# Worked Problems in Nanobody Design Against a Hydrogenase Chaperone

The target is a bacterial protein of the HypC/HybG/HupF family, small chaperones that help assemble the metal centre of [NiFe] hydrogenases. The sequence used here may be one domain of it.

Target sequence: MCLTIPKKVIEIRGGGIVVAEDIRGDRQEFKTIVQLEIGDYVATQQNMVIQKMEKEEAEEIFDMINSKGDF

The binder is a nanobody, a single antibody domain that reaches its target mainly through three loops, CDR1, CDR2 and CDR3.

Starting binder sequence: EVQLVESGGGLVQPGGSLRLSCAASGSLFLIINQAWYRQAPGKGRELVAGITILGDTEYADSVKGRFTISRDNAKNTLYLQMNSLRPEDTAVYYCAFSVYYYGLRKLEKYWGQGTLVTVSS

Co-folded model of the target and the binder:
Amino acid sequence: MCLTIPKKVIEIRGGGIVVAEDIRGDRQEFKTIVQLEIGDYVATQQNMVIQKMEKEEAEEIFDMINSKGDF
Amino acid sequence: EVQLVESGGGLVQPGGSLRLSCAASGSLFLIINQAWYRQAPGKGRELVAGITILGDTEYADSVKGRFTISRDNAKNTLYLQMNSLRPEDTAVYYCAFSVYYYGLRKLEKYWGQGTLVTVSS
């Protein structure tokens, strides 16, 4: 069971619900027990926020993904 | 910790087909790259096919047009469809996943135990 590419929180809906946007711009609702603000990066699994991430870590992952694959 | 289990190998006649599967178990990791390698007796391990997290694929020249790498992300399973098999495809086939552990900020590569493919009359 794996996590997804980090997503950016774009909306706080209350009731433990946020909307986050992936690198393609696709938006999805996620349940969260972690307190989040618009602009935060998150690791998710299915419809759940698993953890809040440091911006630097999210950027490191984006750099890794955009590099040509090294199998 | 990630564990990889290959299956689908066997004995097949030249011109035949096989489909290999590689199922991953474990949690709290991001899969960055996935690949199939093979190793024939007395030879080094060589890349057969790879697929990136974005879906970009790469194939060894010797298998282009005959083999197709694919995956099912919901099942954490990697596949290799092998068509038009030749005796020189005989090898132990290994899957390999490069994974990233959030928080630890660590990239790790995992290998399966291998599945034997024999192509012979």

Every verdict on binding below rests on a predicted interface score, and the structures are computed too; nothing here is measured.

The modelled site on the target has three parts. The first is the N-terminal stretch, Met1 to Ile5, beside the strand residues Ala43, Gln51 and Met53. The second is a helix that shows the acids Glu57 and Glu60 along with the greasy Ile61, Met64 and Ile65. The third is the C-terminal tail, ending in Phe71. In the starting design, CDR1 lies along the N-terminus, CDR3 covers the helix and strands, and several residues surround Phe71. Residues are numbered sequentially along each chain.

Each problem compares a mutant with the baseline, meaning the best design so far.

## 1. Thr52→Trp

Should the CDR2 swap Thr52→Trp be avoided?

Result: No, it is predicted to boost binding. The binder's Thr52 touches only the target's Phe71. Trp52 keeps that contact, adds Lys68, and its side chain hydrogen-bonds to the backbone of Gly69. A likely reason is size: a large aromatic ring covers more of the tail than a small threonine. Trp52 joins the baseline.

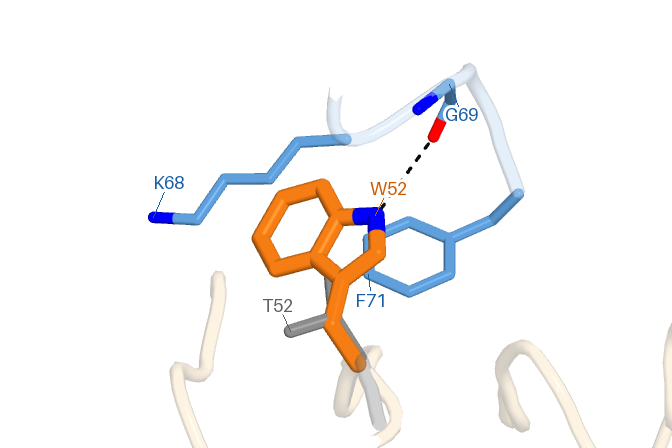
Close-up of Thr52→Trp with target residues Lys68, Gly69 and Phe71; the old side chain is gray, the new one orange and the target blue. Dashes in these pictures mark polar contacts in a single prediction; a bond that most other predictions lack is treated as absent in the text.

## 2. Gly26→Arg with Phe29→His

Is this binder expected to bind worse than the baseline after two CDR1 swaps, Gly26→Arg and Phe29→His?

Result: No, about the same binding is predicted. Gly26 has only a marginal contact with the target's Met1, and Arg26 has none that lasts. Phe29 rests on Cys2 and shares a backbone-to-backbone hydrogen bond with Leu3; His29 keeps only faint contact with both. Losing so much at no predicted cost suggests that this edge of CDR1 contributes little. The baseline stays.

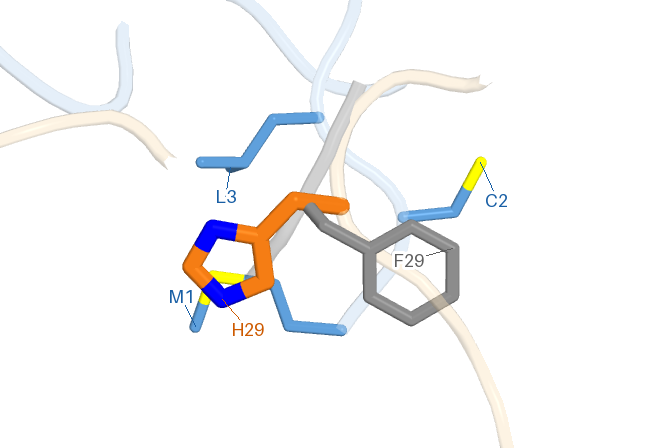
Close-up of Phe29→His with target residues Met1, Cys2 and Leu3.

## 3. Ile32→Phe

Quick sanity check on the CDR1 swap Ile32→Phe: predicted gain, loss or wash?

Result: Wash. The binder's Ile32 sits against Met64 on the target helix. Phe32 is larger and also reaches Ile61 and Ile65, while Asn33 and Trp52 both gain side-chain hydrogen bonds to the backbone of Lys68. Against that, the binder's Leu107 loses its contact with Met64. The gains may simply be offset elsewhere. The baseline keeps Ile32.

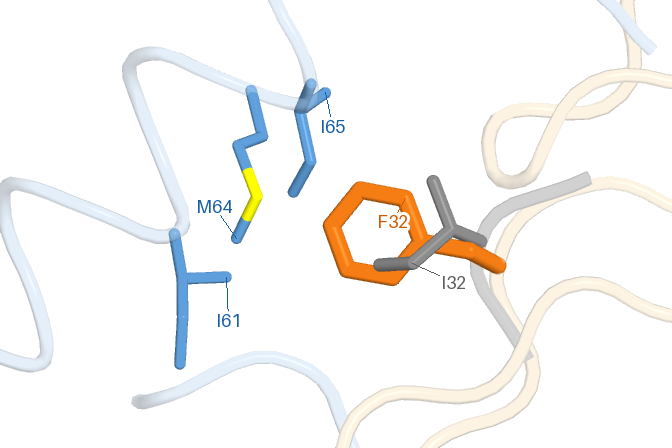
Close-up of Ile32→Phe with target residues Ile61, Met64 and Ile65.

## 4. Ser27→Asn with Tyr101→His

Should I expect a boost in binding from Ser27→Asn in CDR1 and Tyr101→His in CDR3?

Result: No, no change is predicted. Asn27 gains a side-chain hydrogen bond to the backbone of the target's Met1, where Ser27 has only a slight contact. Tyr101 grazes Glu57, and His101 loses even that. Both positions look peripheral, which may be why neither change registers. The baseline stays.

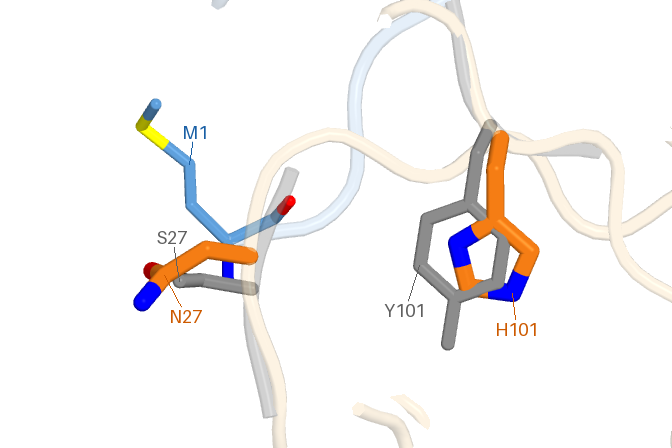
Close-up of Ser27→Asn and Tyr101→His with target residue Met1.

## 5. Tyr102→Gln

Is the Tyr102→Gln mutant, changed in the middle of CDR3, going to bind the target worse?

Result: No, about equally, by prediction. Tyr102 touches Leu3, Ala43, Met53 and Ile61, and its side chain hydrogen-bonds to the backbone of Thr4. Gln102 keeps only Leu3 and Met53. Meanwhile the binder's Leu30 moves onto Ile61, and Tyr100 gains a hydrogen bond to Glu60. These new contacts may make up for the lost ones. The baseline keeps Tyr102.

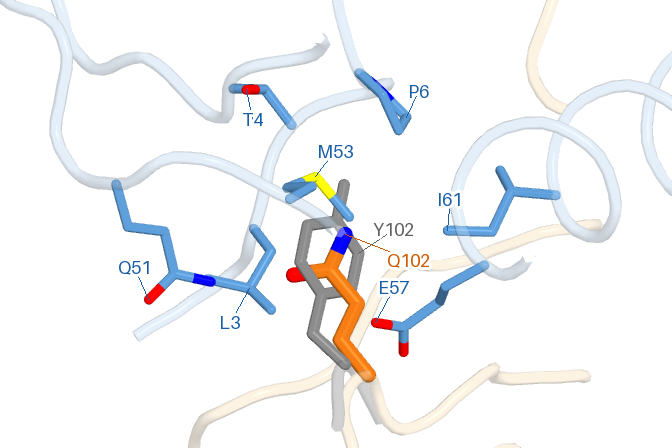
Close-up of Tyr102→Gln with target residues Leu3, Thr4, Pro6, Gln51, Met53, Glu57 and Ile61.

## 6. Trp52→Glu with Leu54→Met

Should the CDR2 pair Trp52→Glu and Leu54→Met be avoided?

Result: Yes, binding is predicted to drop. Glu52 still touches Phe71 and forms a salt bridge with the target's Lys68, but the hydrogen bond to Gly69 is gone. Met54 keeps Leu54's contact with Ile65 and its backbone hydrogen bond to Arg24, and adds contacts with Ile23 and Arg24. One reading is that a single charge pair does not replace the broad tryptophan ring, though the two swaps are not tested apart. The baseline stays.

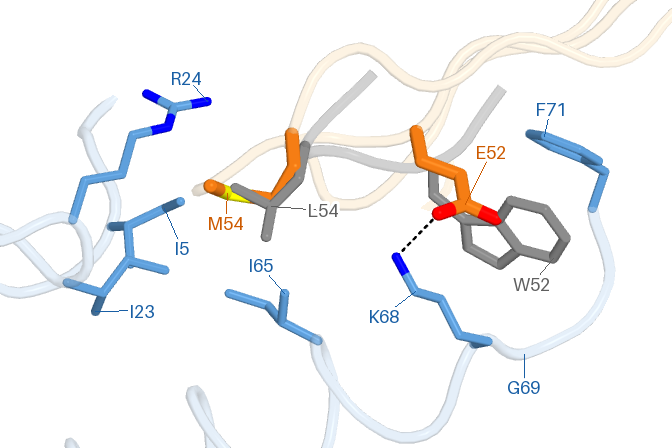
Close-up of Trp52→Glu and Leu54→Met with target residues Ile5, Ile23, Arg24, Ile65, Lys68, Gly69 and Phe71.

## 7. Tyr102→Thr

Is this binder expected to bind worse than the baseline after Tyr102→Thr in CDR3?

Result: No, about the same binding is predicted. Thr102 behaves much like Gln102: it keeps Leu3 and Met53 but loses Ala43, Ile61 and the hydrogen bond to Thr4. Again Leu30 reaches Ile61 and Tyr100 bonds to Glu60. With two quite different side chains giving the same verdict, this position seems tolerant. The baseline still keeps Tyr102.

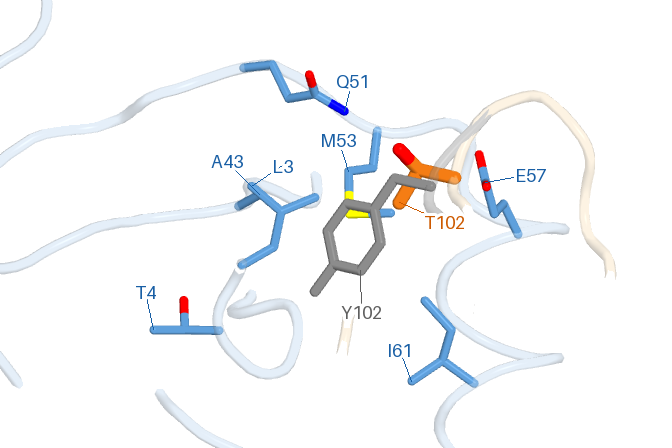
Close-up of Tyr102→Thr with target residues Leu3, Thr4, Ala43, Gln51, Met53, Glu57 and Ile61.

## 8. Gly50→Leu with Gly103→Tyr

Quick sanity check on Gly50→Leu, at the start of CDR2, with Gly103→Tyr in CDR3: predicted gain, loss or wash?

Result: Loss, and a large one. Gly103 gives a backbone hydrogen bond to the target's Glu57. Tyr103 loses it and has only a glancing contact with Gln51. Leu50 makes no stable contact, Ala35 comes away from Phe71, and Trp52 loses its hydrogen bond to Gly69. Added bulk at two glycines probably disturbs the fit, but the share of each is unknown. The baseline stays.

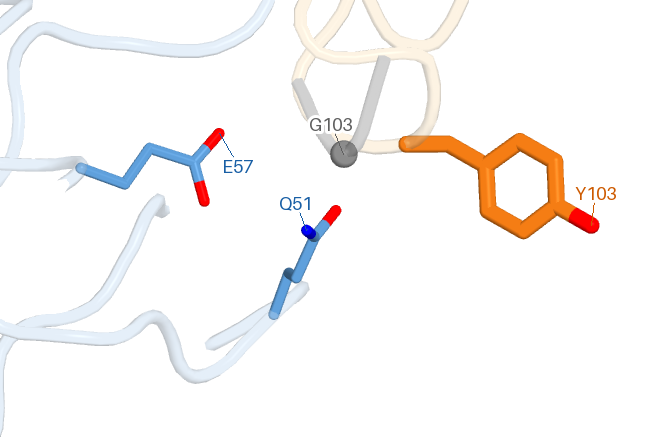
Close-up of Gly103→Tyr with target residues Gln51 and Glu57.

## 9. Leu30→His with Leu107→Gln

Should I expect a boost in binding from Leu30→His in CDR1 and Leu107→Gln in CDR3?

Result: No, a steep decline is predicted. In the baseline, Leu30 covers Thr4 and Ile5, and Leu107 touches Met64. The model does not place either new side chain reliably, so their contacts cannot be read. Both swaps put polar groups where greasy ones met the target, a plausible cause. The baseline stays.

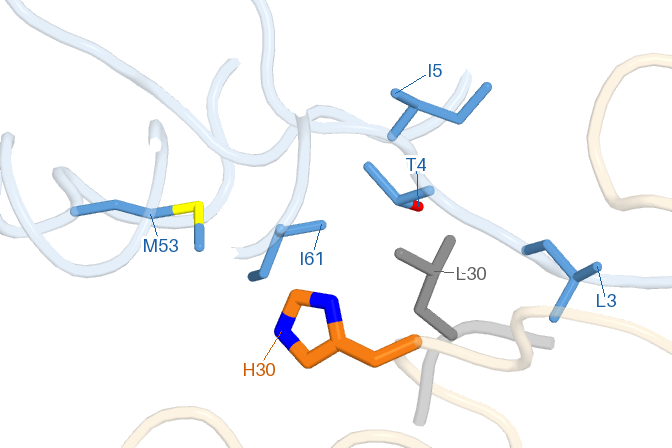
Close-up of Leu30→His with target residues Leu3, Thr4, Ile5, Met53 and Ile61.

## 10. Ile32→Phe with Glu58→Lys

Is the mutant with Ile32→Phe in CDR1 and Glu58→Lys in CDR2 going to bind the target worse?

Result: No, better, by prediction. Phe32 touches Met64 and Ile65, where Ile32 has Met64 alone. Lys58 rests on Phe71 just as Glu58 does. Since Ile32→Phe alone is neutral in problem 3, the gain seems to need Lys58, alone or in combination, yet the contacts do not show why. Both swaps join the baseline.

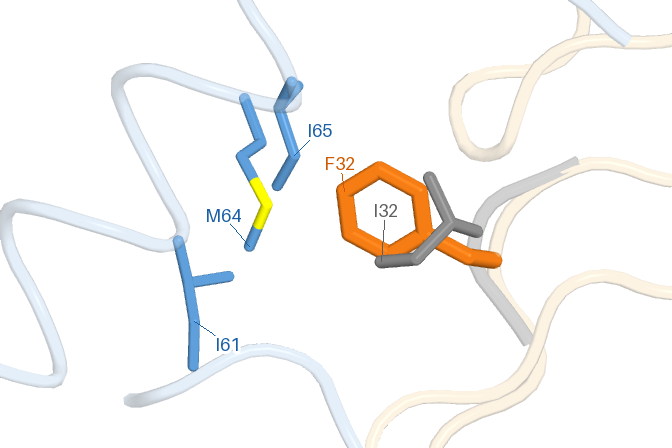
Close-up of Ile32→Phe with target residues Ile61, Met64 and Ile65.

## 11. Phe32→Tyr with Leu107→Arg

Should the pair Phe32→Tyr in CDR1 and Leu107→Arg in CDR3 be avoided?

Result: Yes, binding is predicted to drop sharply. Tyr32 keeps Met64 but loses Ile65. Arg107 lies against Met64, where Leu107 has no stable contact in this baseline. Elsewhere, Leu30 leaves Thr4 and Tyr102 leaves Pro6. Placing a charge and an extra hydroxyl near greasy helix residues is a likely problem, though the swaps are not separated. The baseline stays.

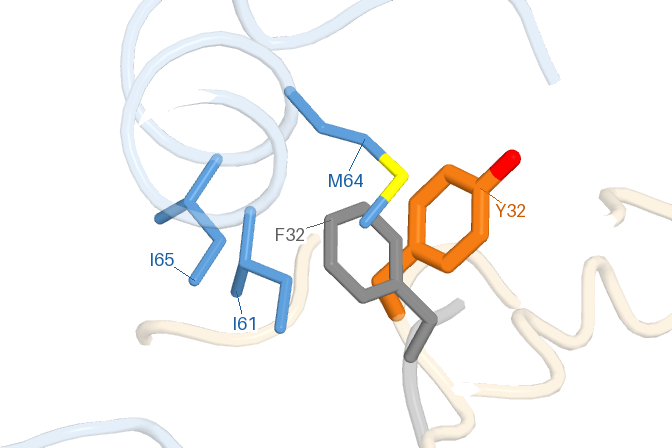
Close-up of Phe32→Tyr with target residues Ile61, Met64 and Ile65.

## 12. Phe32→Val with Leu54→Ile

Is this binder expected to bind worse than the baseline after Phe32→Val in CDR1 and Leu54→Ile in CDR2?

Result: Yes, worse binding is predicted. Val32 touches Met64 but not Ile65. Ile54 keeps the backbone hydrogen bond to Arg24 but trades Ile65 for Lys68. Ile65 therefore loses both partners, which may explain the drop even though Leu107 regains Met64. The baseline stays.

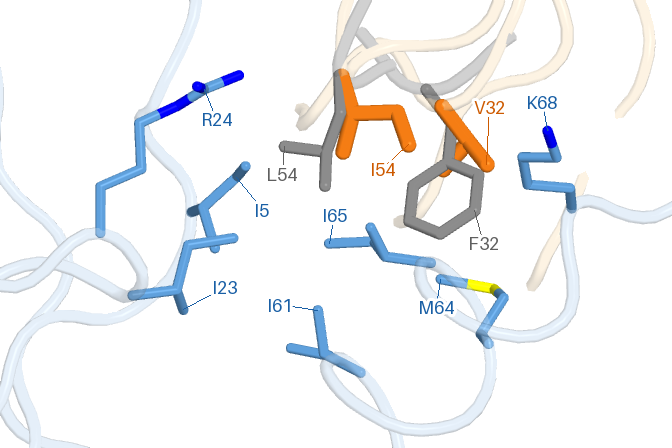
Close-up of Phe32→Val and Leu54→Ile with target residues Ile5, Ile23, Arg24, Ile61, Met64, Ile65 and Lys68.

## 13. Leu28→Ile with Tyr100→Phe

Quick sanity check on Leu28→Ile, beside CDR1, with Tyr100→Phe in CDR3: predicted gain, loss or wash?

Result: Loss. Tyr100 hydrogen-bonds to the target's Glu57 and touches Glu57, Ile61 and Met64. Phe100 keeps those contacts and adds Glu60, but cannot make the hydrogen bond. That missing polar group is a reasonable suspect, since Ile28 actually gains contact with Met1 and Leu3. The baseline stays.

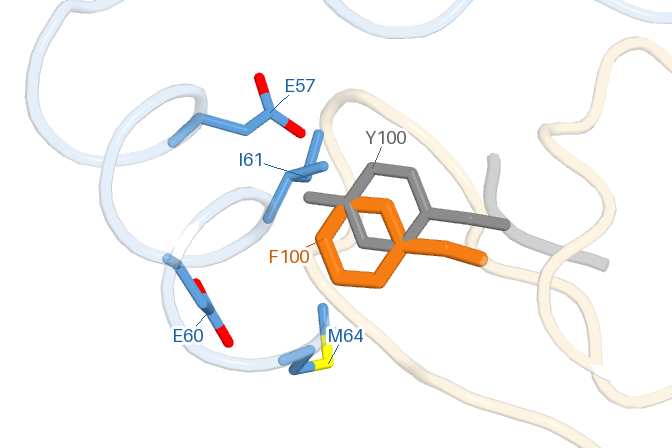
Close-up of Tyr100→Phe with target residues Glu57, Glu60, Ile61 and Met64.

## 14. Gly26→Met with Tyr100→Leu

Should I expect a boost in binding from Gly26→Met in CDR1 and Tyr100→Leu in CDR3?

Result: No, a steep decline is predicted. Leu100 still touches Ile61 and Met64 but loses Glu57 entirely, hydrogen bond included. Met26 gains contact with Met1. Leucine has neither an aromatic ring nor a polar group to offer the acid, which may matter here, but Met26 could also share the blame. The baseline stays.

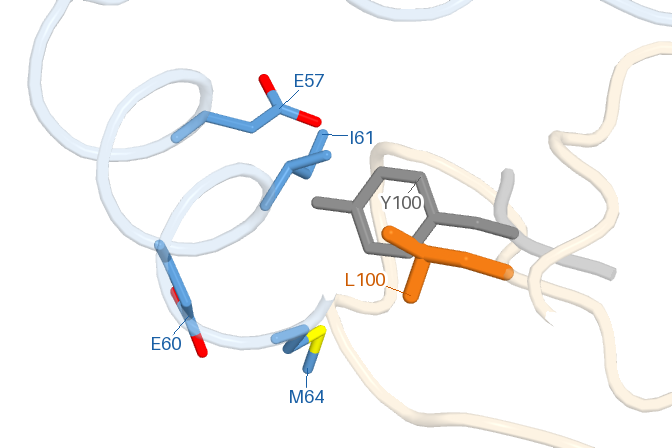
Close-up of Tyr100→Leu with target residues Glu57, Glu60, Ile61 and Met64.

## 15. Asn33→Ser with Tyr100→Leu

Is the mutant with Asn33→Ser in CDR1 and Tyr100→Leu in CDR3 going to bind the target worse?

Result: Yes, worse, by prediction. Leu100 now touches only Ile61. Ser33 still meets Phe71 but loses the side-chain hydrogen bond that Asn33 makes to the backbone of Lys68. Each swap gives up a polar contact, and either loss could contribute. The baseline stays.

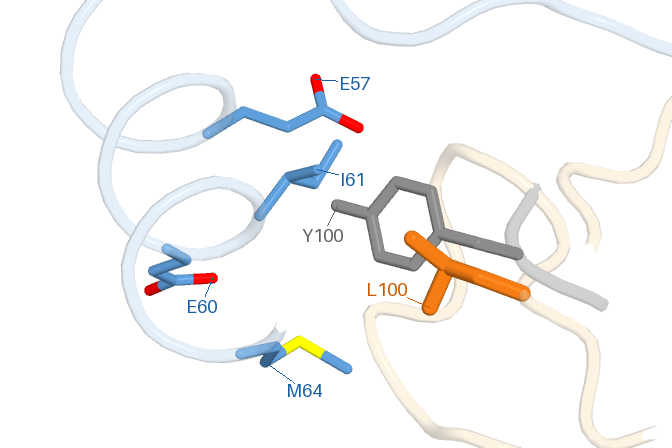
Close-up of Tyr100→Leu with target residues Glu57, Glu60, Ile61 and Met64.

## 16. Phe29→Ser with Tyr100→Trp

Should the pair Phe29→Ser in CDR1 and Tyr100→Trp in CDR3 be avoided?

Result: No, it is predicted to boost binding. Trp100 keeps the hydrogen bond to Glu57 and the contacts with Glu57, Ile61 and Met64, and adds Glu60. Ser29 gives up Cys2 but keeps its backbone hydrogen bond to Leu3. The larger ring that still offers a polar group is the likelier source, though the pair is untested apart. Both swaps join the baseline.

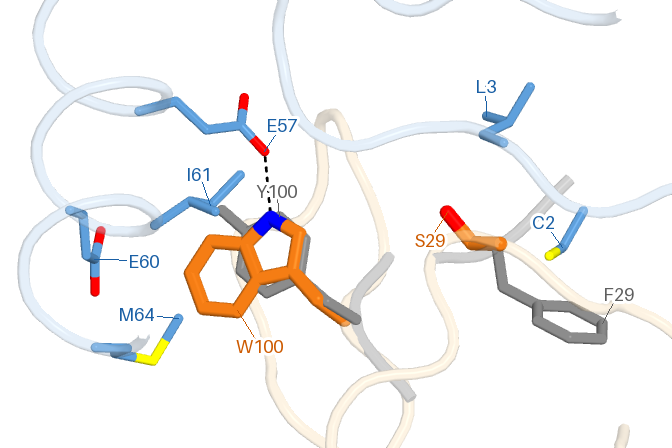
Close-up of Phe29→Ser and Tyr100→Trp with target residues Cys2, Leu3, Glu57, Glu60, Ile61 and Met64.

## 17. Tyr101→Ile with Gly103→Arg

Is this binder expected to bind worse than the baseline after two CDR3 swaps, Tyr101→Ile and Gly103→Arg?

Result: Yes, far worse binding is predicted. Arg103 loses Gly103's backbone hydrogen bond to Glu57 and finds no stable contact, despite the acids nearby. Ile101 loses Tyr101's faint touch on Glu57, and Arg105 leaves Glu56. Bulk at position 103 is again a plausible culprit. The baseline stays.

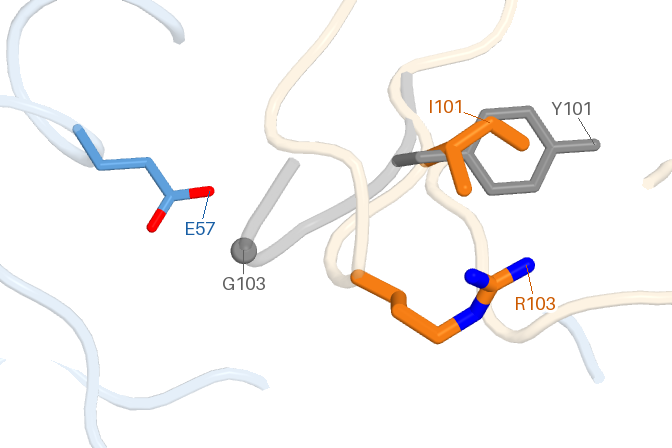
Close-up of Tyr101→Ile and Gly103→Arg with target residue Glu57.

## 18. Ile51→Val with Ile53→Gln

Quick sanity check on two CDR2 swaps, Ile51→Val and Ile53→Gln: predicted gain, loss or wash?

Result: Wash. Val51 skims Phe71 just as Ile51 does. Gln53 keeps Ile5 but loses Ile65, while Leu30 gains Ile61 and Leu54 gains Ile23. Those shifts may balance the loss. The baseline stays.

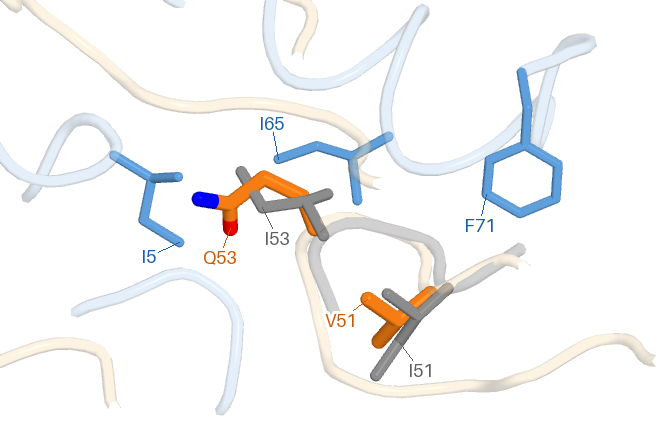
Close-up of Ile51→Val and Ile53→Gln with target residues Ile5, Ile65 and Phe71.

## The final design

The best design is the mutant from problem 16. It carries Phe29→Ser, Ile32→Phe, Thr52→Trp, Glu58→Lys and Tyr100→Trp, and is predicted to bind far better than the starting design.

Final binder sequence: EVQLVESGGGLVQPGGSLRLSCAASGSLSLIFNQAWYRQAPGKGRELVAGIWILGDTKYADSVKGRFTISRDNAKNTLYLQMNSLRPEDTAVYYCAFSVWYYGLRKLEKYWGQGTLVTVSS

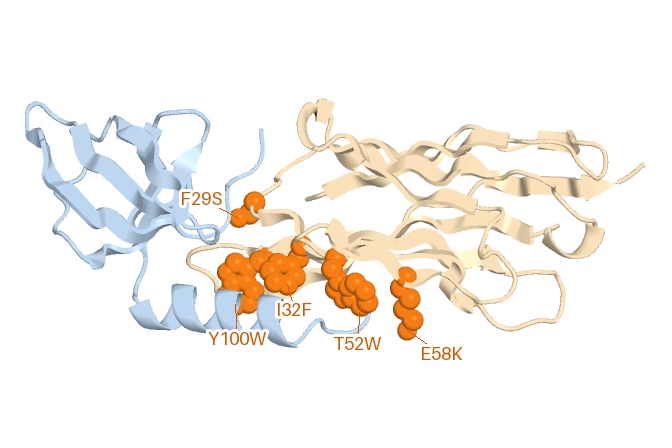
The whole final complex, with the target pale blue, the binder pale orange and the side chains that differ from the start shown as orange spheres.

## What this target wants from a binder

The predictions favor a large aromatic at binder position 52, over the target's Lys68, Gly69 and Phe71. Tryptophan helps there on its own; glutamate, tested alongside another swap, does not hold the gain.

At position 100, facing Glu57, Ile61 and Met64, they favor an aromatic ring that can also hydrogen-bond. Tryptophan appears in a winning pair, while phenylalanine and leucine appear only in losing ones.

Position 103 is best left as glycine, whose backbone bonds to Glu57. Tyrosine and arginine both coincide with large predicted losses, each with a partner swap.

Near Met64 and Ile65, phenylalanine at position 32 works well beside Lys58, though alone it is neutral. Polar or charged swaps at Leu107 are a risk, as is histidine at Leu30, but all were tested in pairs.

Position 102 tolerates glutamine or threonine, so it is a reasonable place to make changes for other reasons.